# Antibody side chains against IS222

The target is IS222, of the IS3 family, from Pasteurellaceae (possibly a single domain): MVKLFTPEYKKQCVDMVLEGKHSVTQVCKMMRVSQSALNRWRRQFLAEQQGITPTAPAISAEQREIQRLRAENEQLRSDNALLKKVSAFLLEKS

The starting binder is an antibody Fv: VH: QVQLQESGPGLVKPSQTLSLTCSFSGFSLTTRGVGVGWIRQPSGKGLEWLAHINSRDVKNYNPSLKSRLTISKDTSKNQVSLKITSVTAADTAVYFCAHLDALTNSPHYWGQGTLVTVSS VL: DIQMTQSTSSLSASVGDRVTITCRASQSVGLDLNWYQQKPGKAVKLLIYYTDYLQSGVPSRFSGSGSGTDYTLTISSLQQEDFATYFCQQANDYTWTFGQGTKLEIK

Binder residues carry H: or L: for the heavy or light chain, and target residues have no prefix. Numbering is sequential along each chain.

The site is mostly helical, with acidic D15 and E19, hydrophobic L18 and L46, and basic R42 and R43. At the start, H:R32 meets D15 and L18, CDR-H3 reaches L18, R42 and L46, and the light chain touches T25 and R43. All structures and outcomes here are computed predictions, untested by experiment.

## CDR-L2, CDR-H1 and CDR-H3

L:Y50, in CDR-L2, has no steady hold on the target. Is L:Y50N an upgrade over the start?

Yes, it is a predicted upgrade, and it is carried forward. The asparagine only grazes N39 and R43, but other contacts change: H:A102 meets L46, H:L103 trades L18 for R43, and the L:L31 backbone hydrogen-bonds to Q35. The smaller side chain may let nearby loops settle differently.

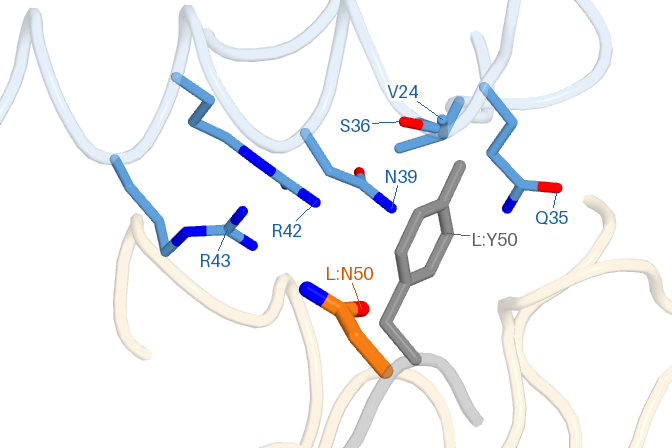
L:Y50N, with the old side chain gray, the new one orange, and target residues including N39 and R43 blue. Here and below, any dashes link polar atoms that lie close in one sampled model; the text follows the consensus of the predictions, so the two can differ.

H:R32, in CDR-H1, rests on D15 and L18 and forms a salt bridge with D15, but lies near the positive K11. Does H:R32F disrupt association?

No, predicted association is about the same, and arginine stays. Phenylalanine lies against D15, L18 and E19. That packing, with relief from charge repulsion, may offset the lost salt bridge.

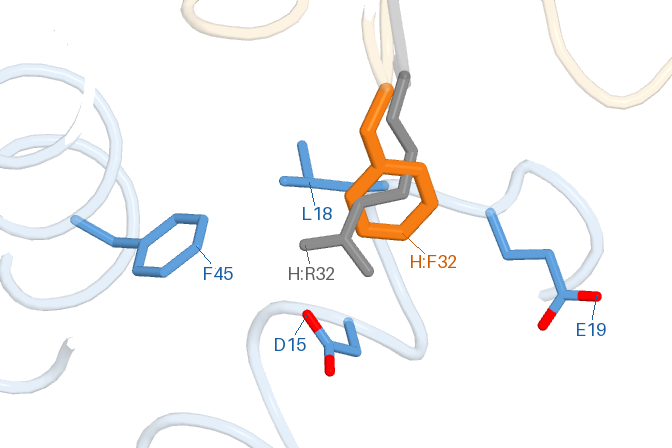
H:R32F beside target residues D15, L18, E19 and F45.

H:L103, in CDR-H3, sits against R43 and L46 while its backbone hydrogen-bonds to R42. How does predicted affinity change with H:L103R?

It falls steeply. The mutant cannot be placed reliably on the target, so its contacts are unknown. A positive charge is probably unwelcome beside two arginines and a leucine.

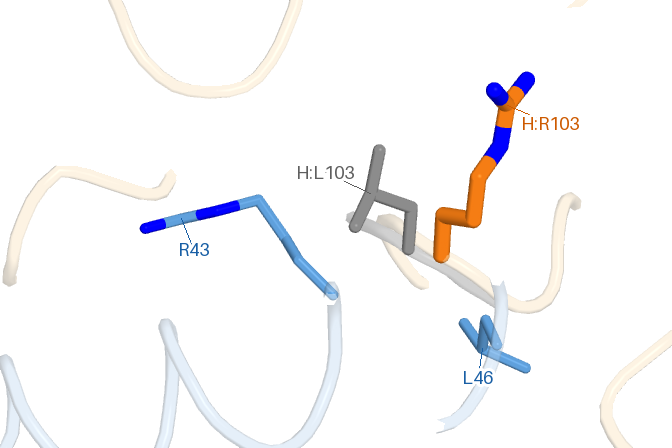
H:L103R with target residues R43 and L46.

H:L103I puts an isomer in place of that leucine, against R43 and L46. True or false: this mutant would outperform the best design so far.

False, it is predicted to bind far worse, again without a dependable pose. Isoleucine is similarly hydrophobic but branches nearer the backbone, so shape appears to matter here too.

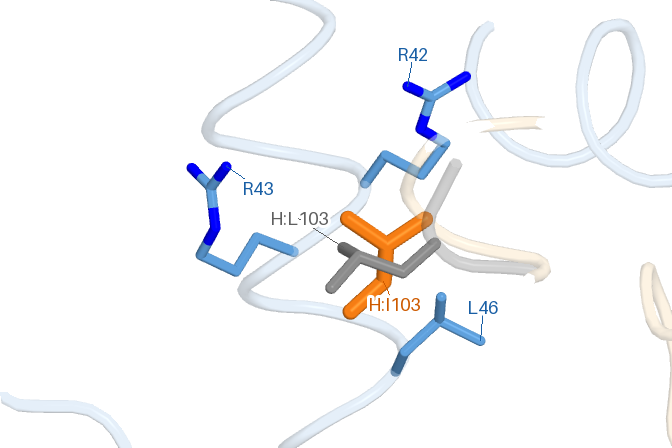
H:L103I with target residues R42, R43 and L46.

Neighboring H:T104 only brushes R42. Is it correct to say that H:T104V outperforms the best design so far?

Correct, predicted binding improves, and valine is kept. It brushes R42 just as lightly, so the contacts do not explain why replacing a hydroxyl with a methyl helps.

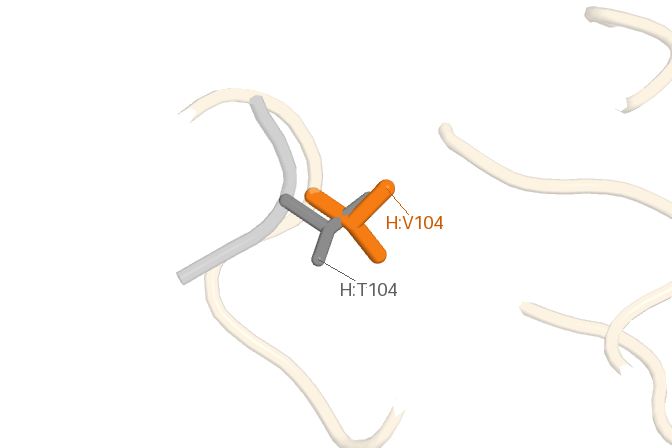
H:T104V, with no target residue near enough to draw.

H:L103 now contacts R42, R43 and L46, while L:N50 grazes N39 and R43. Is H:L103R with L:N50T an upgrade?

No, it is a large predicted downgrade, with no trustworthy pose. H:L103R was already damaging alone and could account for this, leaving the threonine's effect unknown.

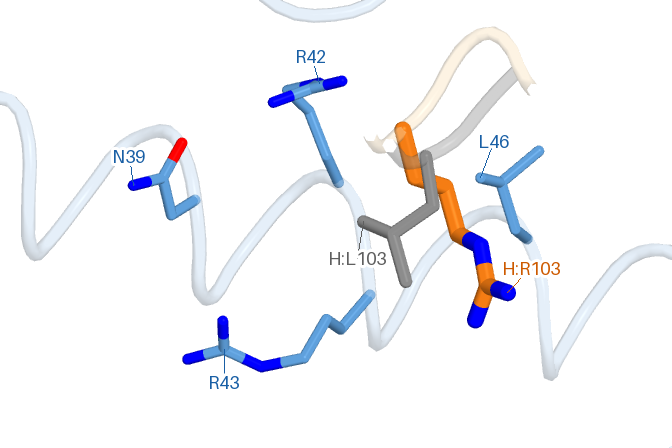
H:L103R laid onto the earlier design's pose, with target residues N39, R42, R43 and L46.

With H:V104 in place, H:R32 forms salt bridges with D15 and E19 and leans on L18. Does H:R32F disrupt association in this setting?

Yes, predicted association weakens. The ring again covers D15, L18 and E19, but H:L103 loses its packing against R42. Arginine may cost more to replace when it pairs with both acids.

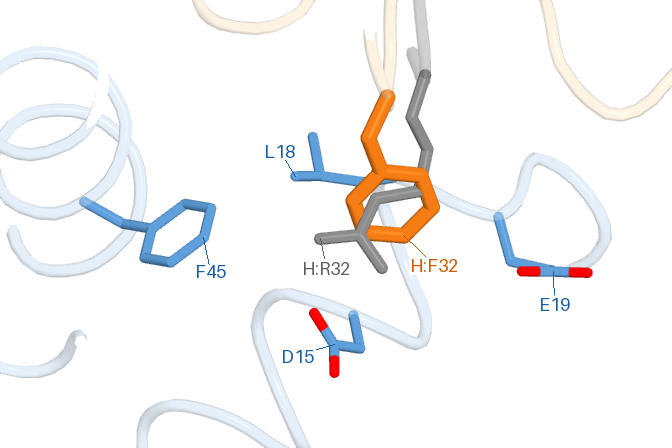
H:R32F among target residues D15, L18, E19 and F45.

## CDR-L3 and the loops around it

L:N50 skims N39 and R43, and L:A91, in CDR-L3, makes no lasting target contact. What happens to predicted affinity with L:N50Y plus L:A91G?

It falls sharply, and no reliable pose emerges. Restoring tyrosine undoes an earlier gain, and glycine may loosen CDR-L3, but this mutant cannot separate their effects.

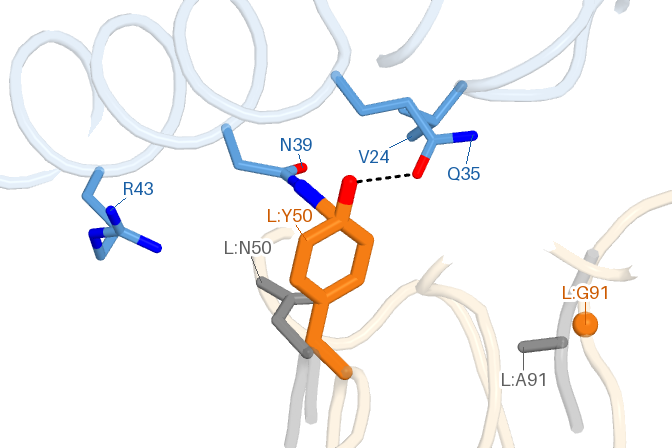
L:N50Y and L:A91G with target residues V24, Q35, N39 and R43.

L:Y94, in CDR-L3, lies along G20, H22 and S23 and hydrogen-bonds to the backbones of G20 and H22. True or false: L:Y94D would outperform the best design so far.

False, it is expected to underperform. Aspartate keeps only S23, and the pose shifts. The heavy chain gains contacts with E19, G20 and K21, while CDR-H3 loses some with R42 and L46. The likely cause is that aspartate lacks tyrosine's broad ring and hydrogen-donating hydroxyl.

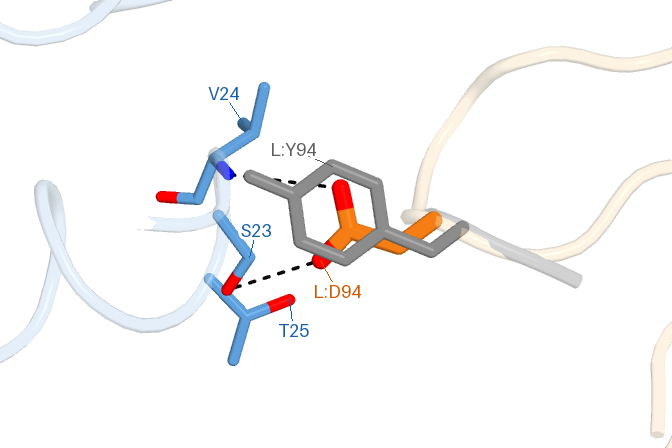
L:Y94D, with the old binder laid onto the new pose, beside target residues S23, V24 and T25.

## The loops facing L18 and R43

H:R32 still pairs with D15 and E19 and touches L18, whereas H:P107, in CDR-H3, has no steady target contact. Is it correct to say that H:R32F with H:P107F outperforms the best design so far?

Correct, predicted binding is far better, and both swaps are carried forward. H:F32 covers D15, L18 and E19, while H:F107 makes no steady contact. H:A102 and H:L103 close onto L18, and H:N60 hydrogen-bonds to the G20 backbone. In exchange, H:R56 loses its salt bridge to E19, and H:A102 lets go of R42 and L46.

Because H:R32F alone hurts this same design, H:P107F makes the difference, at least alongside H:F32. Replacing a rigid proline may reshape CDR-H3.

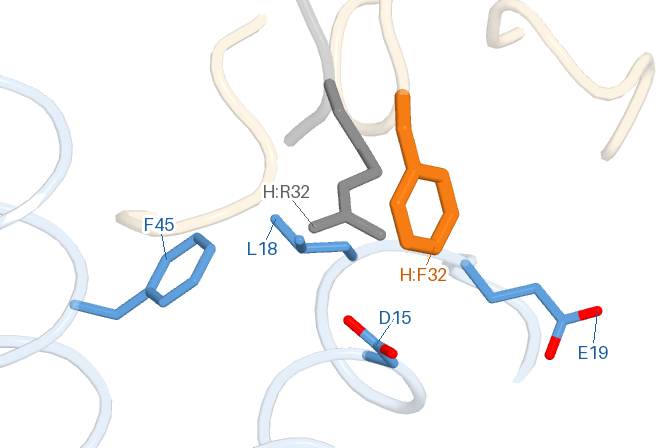
H:R32F facing target residues D15, L18, E19 and F45.

L:N50 now hydrogen-bonds to R43 through both backbone and side chain. Is L:N50Y an upgrade?

No, it is a predicted sideways move, and asparagine stays. Tyrosine hydrogen-bonds to N39 and rests against R42 and R43. Unlike at the start, it finds contacts that may repay those it removes.

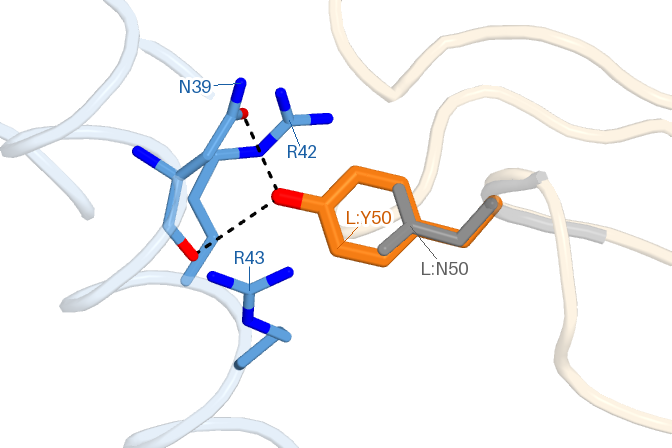
L:N50Y with target residues N39, R42 and R43.

H:F32 spans D15, L18 and E19. Does H:F32L disrupt association?

Yes, predicted association is severely disrupted. Leucine reaches only L18. H:N60 loses its bond to G20 and L:L31 leaves R43, although H:R56 picks up E19 and L:Y49 replaces L:Y53 on L46. Leucine seems too small to span a patch that phenylalanine or arginine can reach across.

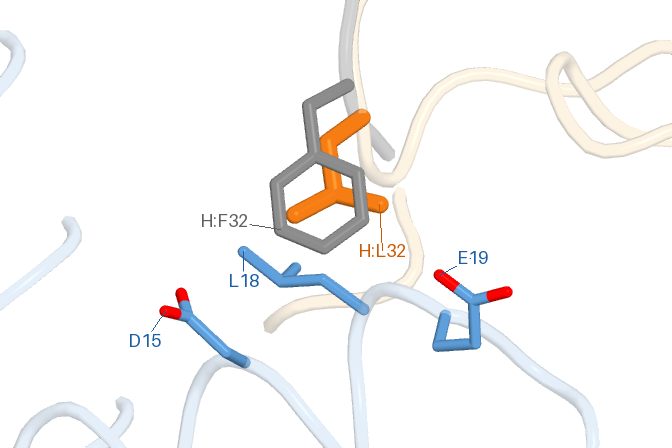
H:F32L with target residues D15, L18 and E19.

## The light chain near R43 and T25

L:A91 still makes no steady target contact. How does predicted affinity respond to L:A91G alone?

It holds steady, and alanine stays. Glycine makes no steady contact either, though L:Y94 gains packing against H22. The methyl group appears dispensable in this design.

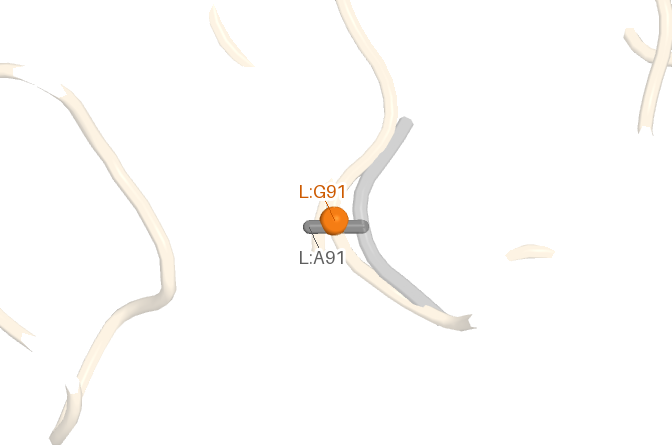
L:A91G, with no target residue close enough to show.

L:D52, in CDR-L2, forms a salt bridge with R43. True or false: L:D52E would outperform the best design so far.

False, it is predicted to bind worse. Glutamate keeps the charge but finds no stable contact, and L:L31 and L:N50 also lose R43. The extra methylene probably puts the carboxylate out of position.

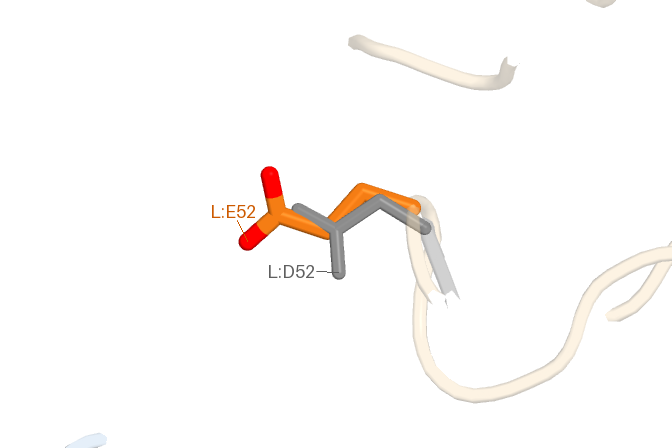
L:D52E, with the old binder laid onto the new pose and no target residue near enough to draw.

L:N92, in CDR-L3, hydrogen-bonds to T25. Is it correct to say that L:N92L outperforms the best design so far?

Incorrect, predicted binding is on par, so asparagine remains. Leucine settles against V24, apparently exchanging a polar contact for a hydrophobic one of similar worth.

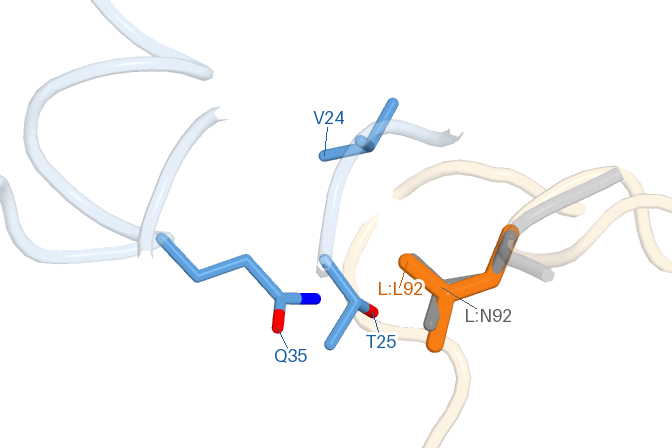
L:N92L with target residues V24, T25 and Q35.

L:D52Q replaces the aspartate paired with R43 by a neutral amide. Is it an upgrade?

No, it is a large predicted downgrade. Glutamine merely grazes Q35, the pose shifts, and L:L31 and L:N50 again release R43. It has glutamate's length without its charge, which may explain the heavier loss.

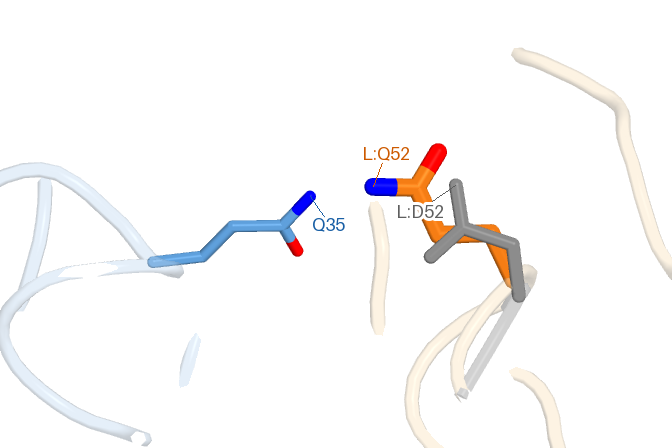
L:D52Q, with the old binder laid onto the new pose, near target residue Q35.

## CDR-H1 and the light chain's polar contacts

H:G33, in CDR-H1, makes only faint contact with L18. Does H:G33I disrupt association?

No, predicted association is essentially unaffected, and glycine stays. Isoleucine presses on L18 and H:V58 meets G20, but H:F32 loses D15 and E19. The gains and losses plausibly cancel.

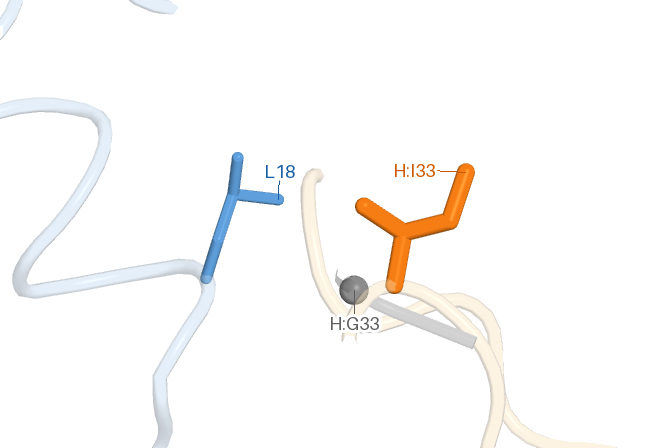
H:G33I beside target residue L18.

L:N50 hydrogen-bonds to R43, and L:N92 to T25. How does predicted affinity change with L:N50G plus L:N92Y?

It falls. Glycine scarcely reaches R43, and L:L31 loses N39. L:Y92 lies against T25 and Q35, with a backbone hydrogen bond to T25. The looser hold on R43 is a plausible cause, but neither swap is tried alone.

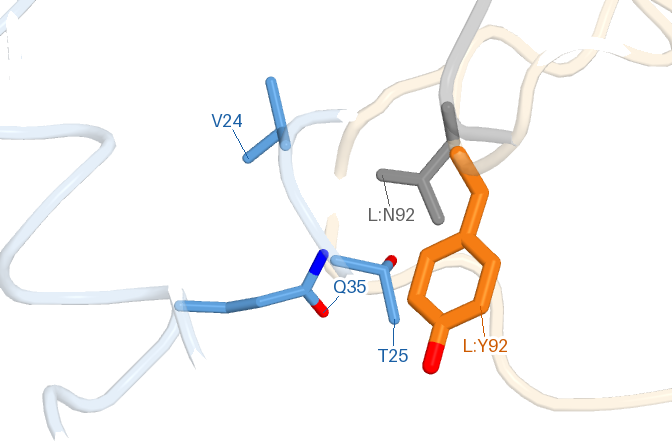
L:N92Y with target residues V24, T25 and Q35.

## The whole interface

The best design overall carries L:Y50N, H:T104V, H:R32F and H:P107F: VH: QVQLQESGPGLVKPSQTLSLTCSFSGFSLTTFGVGVGWIRQPSGKGLEWLAHINSRDVKNYNPSLKSRLTISKDTSKNQVSLKITSVTAADTAVYFCAHLDALVNSFHYWGQGTLVTVSS VL: DIQMTQSTSSLSASVGDRVTITCRASQSVGLDLNWYQQKPGKAVKLLIYNTDYLQSGVPSRFSGSGSGTDYTLTISSLQQEDFATYFCQQANDYTWTFGQGTKLEIK

It is predicted to bind far better than the start, with moderate confidence in the modelled interface.

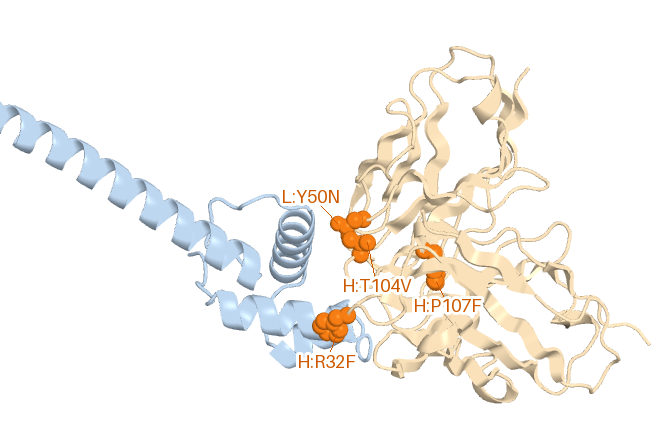
The whole complex, with the target pale blue, the binder pale orange, and side chains that differ from the start as orange spheres.

The predictions favor a hydrophobic center with well-placed acids beside it. Leucine at H:103 lies against L18, R42, F45 and L46, and phenylalanine at H:32 spans D15, L18 and E19, paying off only in company with H:F107. Valine is preferred at H:104 despite little contact. Aspartate at L:52 pairs with R43, supported by L:N50, while L:D32, which is never varied, pairs with R42. Tyrosine is preferred to aspartate at L:94.

H:G33I, L:A91G and L:N92L are each tolerated. The swaps to avoid, by these predictions, are arginine or isoleucine at H:103, leucine at H:32, and a longer side chain at L:52, especially one without the negative charge.